Reshaping a minibinder for a Burkholderiaceae transcriptional regulatory protein

The surface covered by this binder is a mostly helical patch on a transcriptional regulatory protein from Burkholderiaceae. Proline, methionine, alanine and leucine side chains form a nonpolar stretch, accompanied by acidic residues, arginines and a serine-bearing loop. The binder is a 68-residue minibinder.

The target sequence, which may be one domain of the protein: MVEVTERAPSKRRTRGRPTAGETVGPDVILRSARRTFAKRGYDATSVREVARELGVDAALIAHHFGSKETLWLAVVEQIVELAEPMFDALRALRTSSLPHRERVRRAIELCVDHEFDEPDMGMFFSTAATEEGARLDRLQERLVRPYHDAMVPLLDEAMQAGAIRRTDPNVLFFMVASAIGMTVSYSHMMLEYTSLPTRQAEFKRTVLEVALNLLGD

The starting binder: GQQEIDLLTILVNYTLGKIRFRAKEVLGSGNDAAVAEFMANPKDPNDIEQVQEYNRLVRELEEAIRRA

Here is the predicted structure of the unmutated complex.
Amino acid sequence: MVEVTERAPSKRRTRGRPTAGETVGPDVILRSARRTFAKRGYDATSVREVARELGVDAALIAHHFGSKETLWLAVVEQIVELAEPMFDALRALRTSSLPHRERVRRAIELCVDHEFDEPDMGMFFSTAATEEGARLDRLQERLVRPYHDAMVPLLDEAMQAGAIRRTDPNVLFFMVASAIGMTVSYSHMMLEYTSLPTRQAEFKRTVLEVALNLLGD
Amino acid sequence: GQQEIDLLTILVNYTLGKIRFRAKEVLGSGNDAAVAEFMANPKDPNDIEQVQEYNRLVRELEEAIRRA
């Protein structure tokens, strides 16, 4: 009988793995789905699997997101939302008073910072990039194109100013973005050869240094 | 000078954007008023989780400013 008293007023539940009695919200579902899609790919992932990992009924996920396809699309939109502060900063760098070389250096710092903040995002992208058809088209439109359009002008304008070595700025963009993303997202594979990833601050500085060396001079 | 002001502005806005995303994750989607309140200042110093999250986000902002 004592246990039927009303729950005391409490603060909102925090994110992360729910404890017994907590409500699982859509952001928790999206984070779990993102990890699962990154690890297994679209075809091998099921809504039921995501529900099982969260300890919830699959109907809850269907209620919030509908189908596997709409859940996947929602994951893409979450990744875009997380990247938007970086995209905004890149666009602001382009119109800033900073020297062109400095704009590019800071742009690469932002890209590295973004990848270290959420390695699961880069892992999701790597797996999703093997898709074809409509899912690839959506990934291109929602994530790759905005990133390209924010970065490439910075690179191109720095090349025109003589601040970095001239080359195809689109190729440079893909080399730099891919190198940073894959290195950070798959750093567990690197542990066979170096312990550097176990020292995160040093690892981040090294990734940045190597990425900047790709620019030449 | 103007270059330092521009850089600081860009880094502060970037960090605030990340903090907004984190606050949305803590408070949930569709809680725009609560997110704005979280970003403005902690409201309940006795809510240890809210204070800890706020302090973490402030340290993140301080780090971003130092990089400028």

Every structure and every effect on binding described here comes from a computational model's assessment of the interface, and none is measured.

At the start, the binder's first helix makes most of the contacts. Its Gln3 and Asp6 meet the target loop around Ser97, its Leu7, Ile10, Tyr14 and Phe21 lie along the patch, and its Lys18, Arg22 and Lys24 pair with target carboxylates. Each trial makes one or more swaps in the parent sequence, meaning the best design so far.

Trial 1 makes L7K, and predicted binding is essentially unchanged. Binder Leu7 rests against target Leu98 and Arg106, whereas lysine keeps only Arg106 and brings a like charge close to it. The hydrocarbon stem of lysine may substitute well enough for leucine, but the swap is not kept.

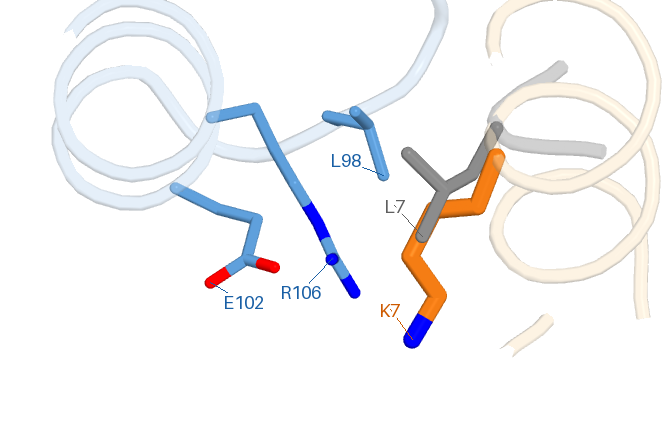
L7K is shown beside target Leu98, Glu102 and Arg106, with the old side chain gray, the new one orange and target residues blue. Each close-up shows one of several predicted models, with close polar atoms joined by dashes; the discussion ignores those that don't recur across predictions.

Trial 2, Y14F+E25D, scores far below the parent sequence. Binder Tyr14 lies against target Pro85, Met86, Ala89, Leu110 and Asp113 and hydrogen bonds to that aspartate, while binder Glu25 only grazes target Asp27 and Arg31. After the swaps, the model cannot place the binder reliably. Loss of the tyrosine hydroxyl is a plausible cause, although the shorter acid at position 25 may also contribute.

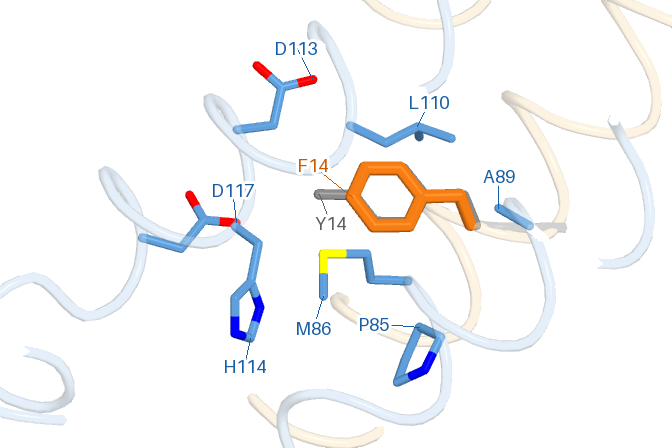
Y14F is shown among target Pro85, Met86, Ala89, Leu110, Asp113, His114 and Asp117.

In trial 3, N31W comes out about level in the prediction. Neither asparagine nor tryptophan at this binder loop position holds a lasting contact with the target. The binder shifts, bringing its Lys18 against target Pro85 and breaking the salt bridge from its Lys24 to target Glu81. These changes may offset each other, and the parent sequence stands.

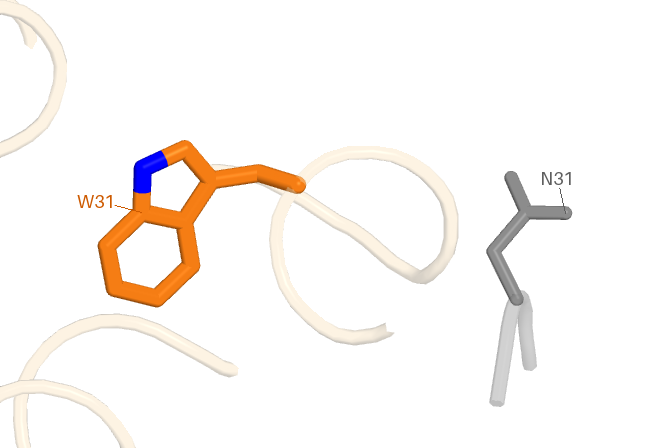
N31W is shown with the old binder laid onto the new pose and no target residue near enough to draw.

Trial 4 tests Y14Q alone, which is predicted to diminish binding greatly. No dependable complex emerges. Glutamine can donate a hydrogen bond, but it is shorter than tyrosine and has no ring to spread over target Pro85, Met86, Ala89 and Leu110. A polar tip alone therefore seems insufficient here.

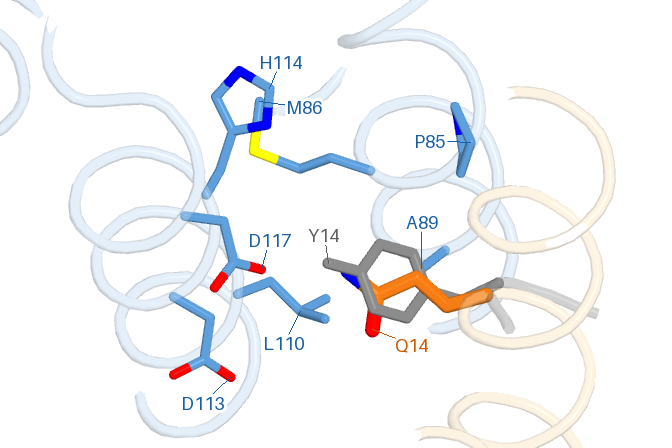
Y14Q is shown with target Pro85, Met86, Ala89, Leu110, Asp113, His114 and Asp117.

With G17I in trial 5, the design is more likely to bind, by the model. Gly17, in the binder's first helix, scarcely reaches target Pro85, while isoleucine settles against its ring. The pose also moves: binder Lys18 meets Pro85, binder Arg22 trades its salt bridge with target Glu118 for contact with the like-charged target Arg15, and binder Asp6 leaves target Ser96. Either the added nonpolar contact or the repositioning could account for the gain. G17I enters the parent sequence.

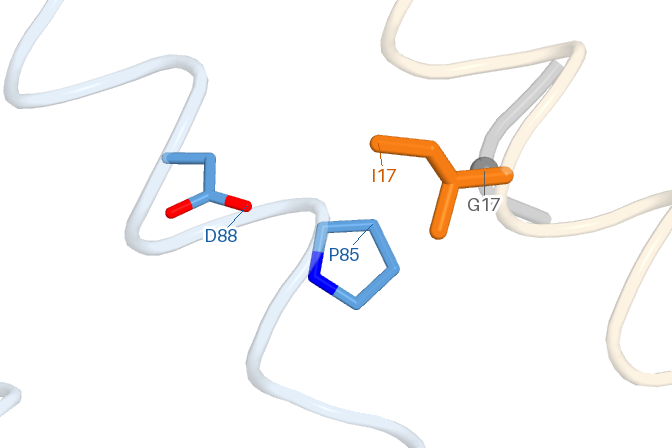
G17I is shown next to target Pro85 and Asp88.

Trial 6, L7N+Q50M, comes out far behind in the prediction. Binder Leu7 had touched target Leu98 and Arg106, and Gln50, in the binder's third helix, had no stable partner. The variant has no trustworthy placement. Since lysine is tolerated at position 7, the trouble may be that asparagine is short as well as polar, though Q50M cannot be excluded.

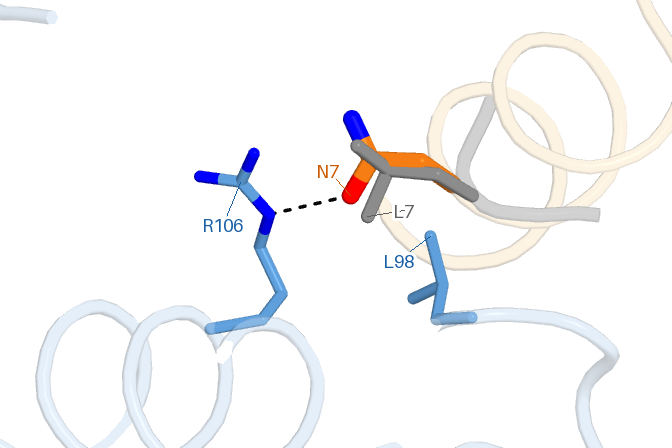
L7N is shown beside target Leu98 and Arg106.

Trial 7 introduces E25N and scores far below the parent sequence. In that parent, binder Glu25 lies against target Asp27 and forms a salt bridge with target Arg31. Asparagine removes the like-charge pairing with Asp27 but offers Arg31 only a neutral hydrogen bond. The binder moves, and its Arg22 and Asp47 both lose touch with target Arg15. The attraction to Arg31 apparently matters more than any repulsion from Asp27.

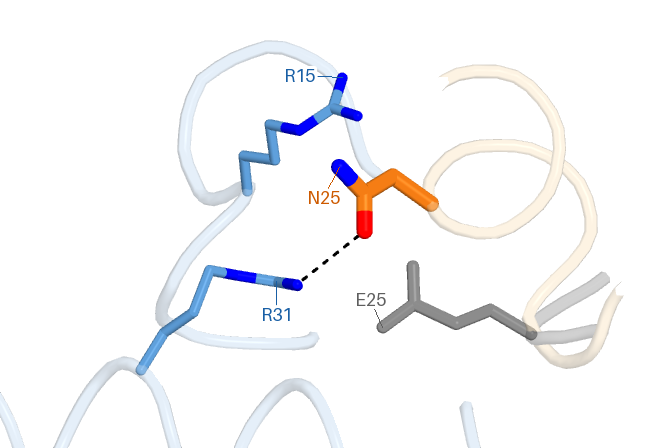
E25N is shown with target Arg15 and Arg31, the old binder laid onto the new pose.

In trial 8, Q3R+N46M makes the design less likely to bind, by the model. Binder Gln3 touches target Ser97, Leu98 and Pro99, of which arginine retains only Pro99. In the third helix, binder Asn46 contacts target Arg12 and Arg15 and hydrogen bonds to the backbone of Arg13. Methionine instead lies against target Arg13, Thr14, Arg15 and Asp117, and binder Glu49 gains a salt bridge to Arg13. The new contacts seem not to repay the lost packing and hydrogen bond, but the cost cannot be assigned to either swap.

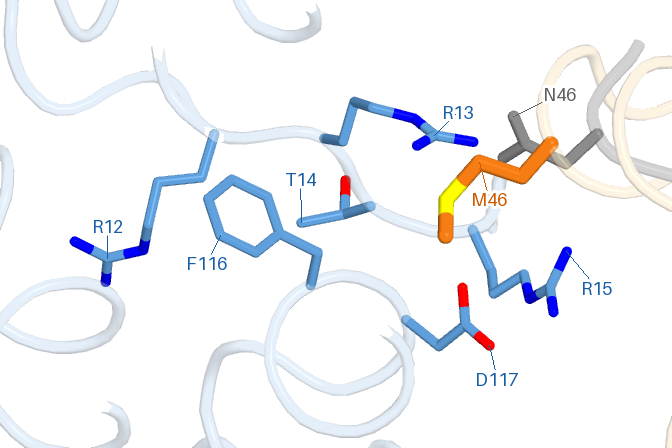
N46M is shown among target Arg12, Arg13, Thr14, Arg15, Phe116 and Asp117.

Trial 9, Y14T+N46W, is predicted to diminish binding sharply. The model finds no convincing arrangement of the two chains. Threonine is probably too short to cover the tyrosine's site or reach target Asp113, and tryptophan may crowd the target loop around Arg13. Either could be responsible.

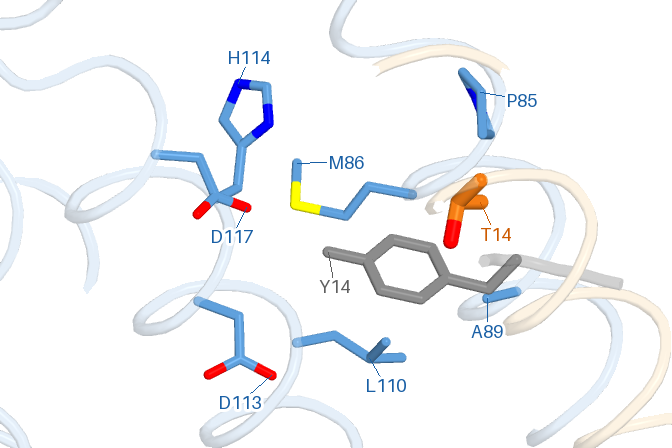
Y14T is shown with target Pro85, Met86, Ala89, Leu110, Asp113, His114 and Asp117.

D6V, in trial 10, leaves the design much less likely to bind, by the model. Binder Asp6 hydrogen bonds to both the side chain and the backbone of target Ser97. A valine side chain can do neither, and the binder's position becomes uncertain. This suggests that the aspartate fastens the beginning of the first helix to the target loop.

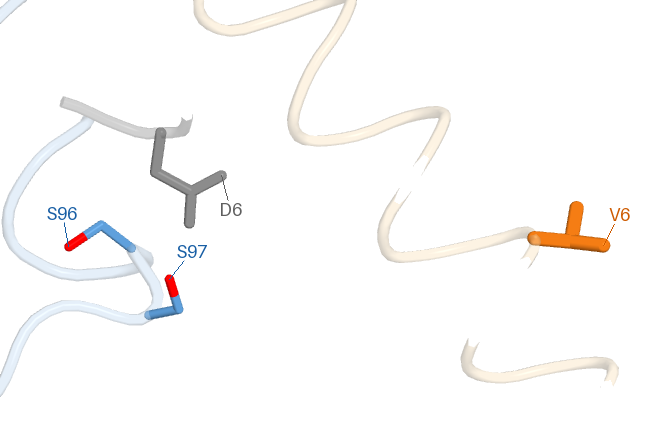
D6V is shown beside target Ser96 and Ser97, with the variant laid onto the earlier design's pose.

Trial 11 makes I65K, which scores above the parent sequence. Position 65, in the binder's third helix, has no persistent contact with the target before or after. The only new contact is elsewhere, between binder Phe21 and target Pro85, so the interface offers little explanation. I65K is carried forward alongside G17I.

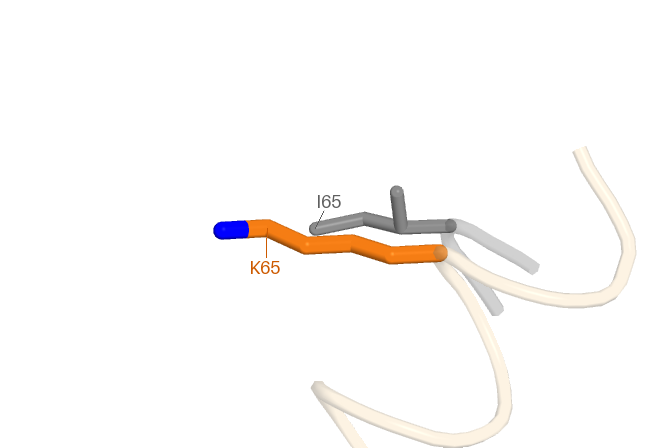
I65K is shown with no target residue close enough to draw.

Trial 12, I17V+Q50H, scores about even with the parent sequence. Valine preserves the contact with target Pro85, and histidine turns a glancing approach to target Asp117 into a hydrogen bond. Binder Gln3 also gains a backbone hydrogen bond to target Ser97, but salt bridges from binder Lys24 to target Glu81 and from binder Asp47 to target Arg15 disappear. Gains and losses may cancel, and neither swap is retained.

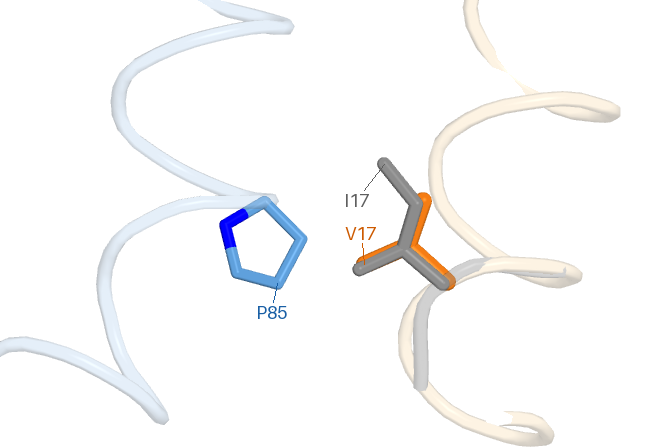
I17V is shown against target Pro85.

In trial 13, K24L+V26K comes out far behind in the prediction. Binder Lys24 had formed salt bridges to target Asp27 and Glu81, while binder Val26 had only brushed target Glu22. The variant cannot be positioned with confidence. Leucine has no charge to offer the two acids, which is the more obvious explanation, although the swaps are not tested separately.

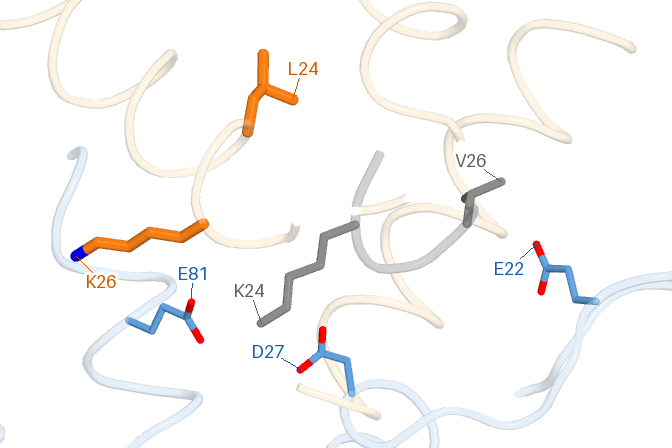
K24L+V26K is shown with target Glu22, Asp27 and Glu81, the variant laid onto the earlier design's pose.

Trial 14 combines Y14K+R22E and is predicted to diminish binding severely. On charge alone the pair looks reasonable, since lysine might pair with target Asp113, and glutamate with target Arg15, which binder Arg22 touches. Yet no reliable pose results. One reading is that matching charges cannot replace the aromatic ring at position 14, though the part played by R22E is unknown.

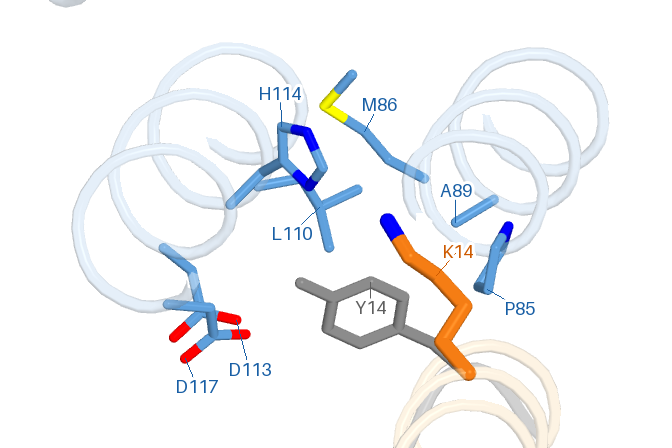
Y14K is shown with target Pro85, Met86, Ala89, Leu110, Asp113, His114 and Asp117, the variant laid onto the earlier design's pose.

Trial 15, N31S, makes no appreciable difference to predicted binding and is not adopted. Serine, like asparagine and tryptophan, finds no regular partner on the target. This binder loop position appears indifferent to side-chain size.

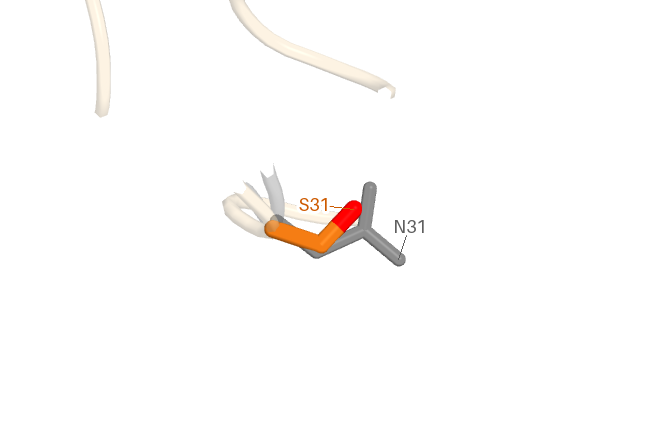
N31S is shown with no target residue within drawing range.

Y14Q+F21V, in trial 16, scores far below the parent sequence. Both rings are taken from the binder's contact face, including that of Phe21, which had rested on target Glu81, Leu82 and Pro85, and the model no longer settles on a complex. Y14Q did the same by itself in an earlier parent, so this trial says little about valine at position 21.

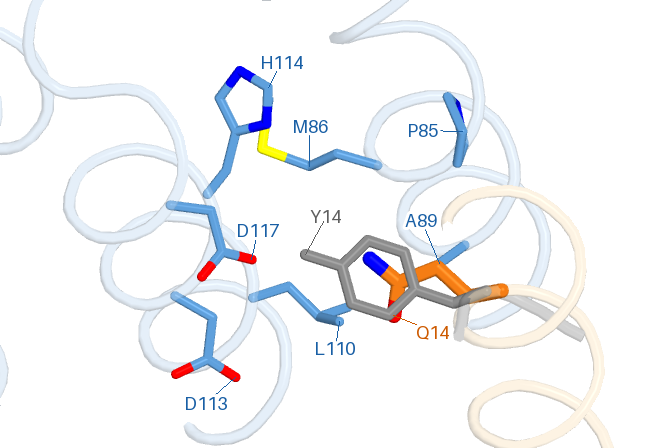
Y14Q is shown amid target Pro85, Met86, Ala89, Leu110, Asp113, His114 and Asp117.

Trial 17, I17G+P42A, is predicted to boost binding. Restoring glycine gives up most of the contact with target Pro85, and binder loop position 42 has no steady partner as either proline or alanine. Elsewhere, binder Phe21 leaves Pro85 and gains target Asp27 and Gln78, while binder Asp44 forms a salt bridge with target Arg15. Removing proline may let the loop present Asp44 more favorably, but neither swap is isolated, and the earlier benefit of isoleucine may have depended on its setting. Both swaps pass into the parent sequence.

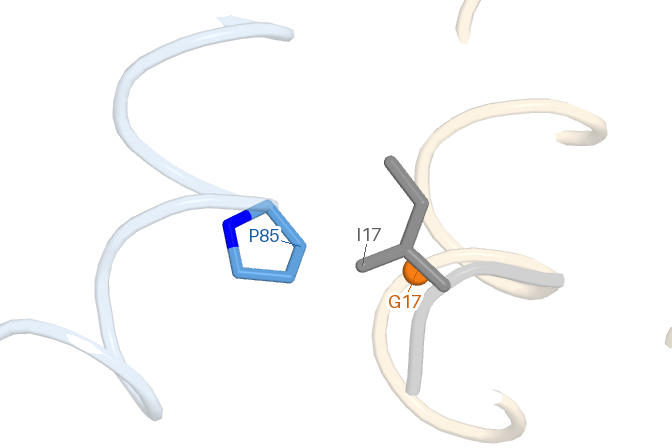
I17G is shown next to target Pro85.

With L7K+I10F in trial 18, the design is far less likely to bind, by the model. Binder Ile10 had fitted against target Ala89, Ala92 and Leu93, and binder Leu7 against Leu98 and Arg106. The variant yields no credible pose. Because L7K alone was tolerated in the starting design, suspicion falls on phenylalanine, whose ring may be too bulky here, although the combination could also be at fault.

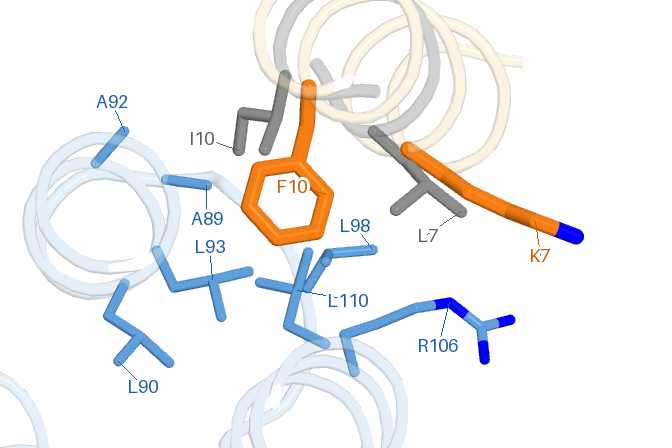
L7K+I10F is shown with target Ala89, Leu90, Ala92, Leu93, Leu98, Arg106 and Leu110.

The best design overall is the one from trial 17: GQQEIDLLTILVNYTLGKIRFRAKEVLGSGNDAAVAEFMANAKDPNDIEQVQEYNRLVRELEEAKRRA

It comes out far ahead of the start in the prediction, and its interface is modelled with confidence. Since position 17 has returned to glycine, it differs from the start only by P42A+I65K. Neither residue makes a consistent contact with the target, so their effect is presumably indirect and is not fully explained by the contacts.

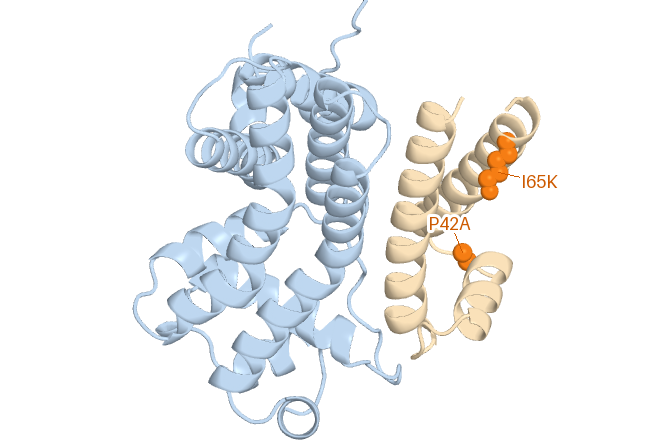
The whole final complex is shown with the target pale blue, the binder pale orange and the side chains changed by P42A+I65K as orange spheres.

For this target, the predictions favor a helix with a nonpolar middle and polar anchors toward its ends. Binder Tyr14 supplies a ring for the surface around target Pro85, Met86 and Leu110 and a hydroxyl for Asp113. Every variant lacking it falls far behind, although only glutamine is tested alone. Binder position 10 appears to suit an aliphatic side chain, position 7 accepts leucine or lysine, and Phe21 extends the packing to target Leu82. Position 17 needs no side chain in the best design.

Around that middle, the predictions favor binder Asp6 for hydrogen bonds to target Ser97 and binder Glu25 for a salt bridge to target Arg31, each supported by a single swap. The best design also sets its Gln3 against the Ser97 loop, Lys18 against target Asp113 and Asp117, Lys24 against target Asp27 and Glu81, and Asp44 and Asp47 against target Arg15. The changes to avoid are replacing the tyrosine and stripping the carboxylate from position 6 or 25. On the weaker evidence of paired swaps, the predictions also disfavor a short polar residue at 7, a large ring at 10 and loss of the positive charge at 24.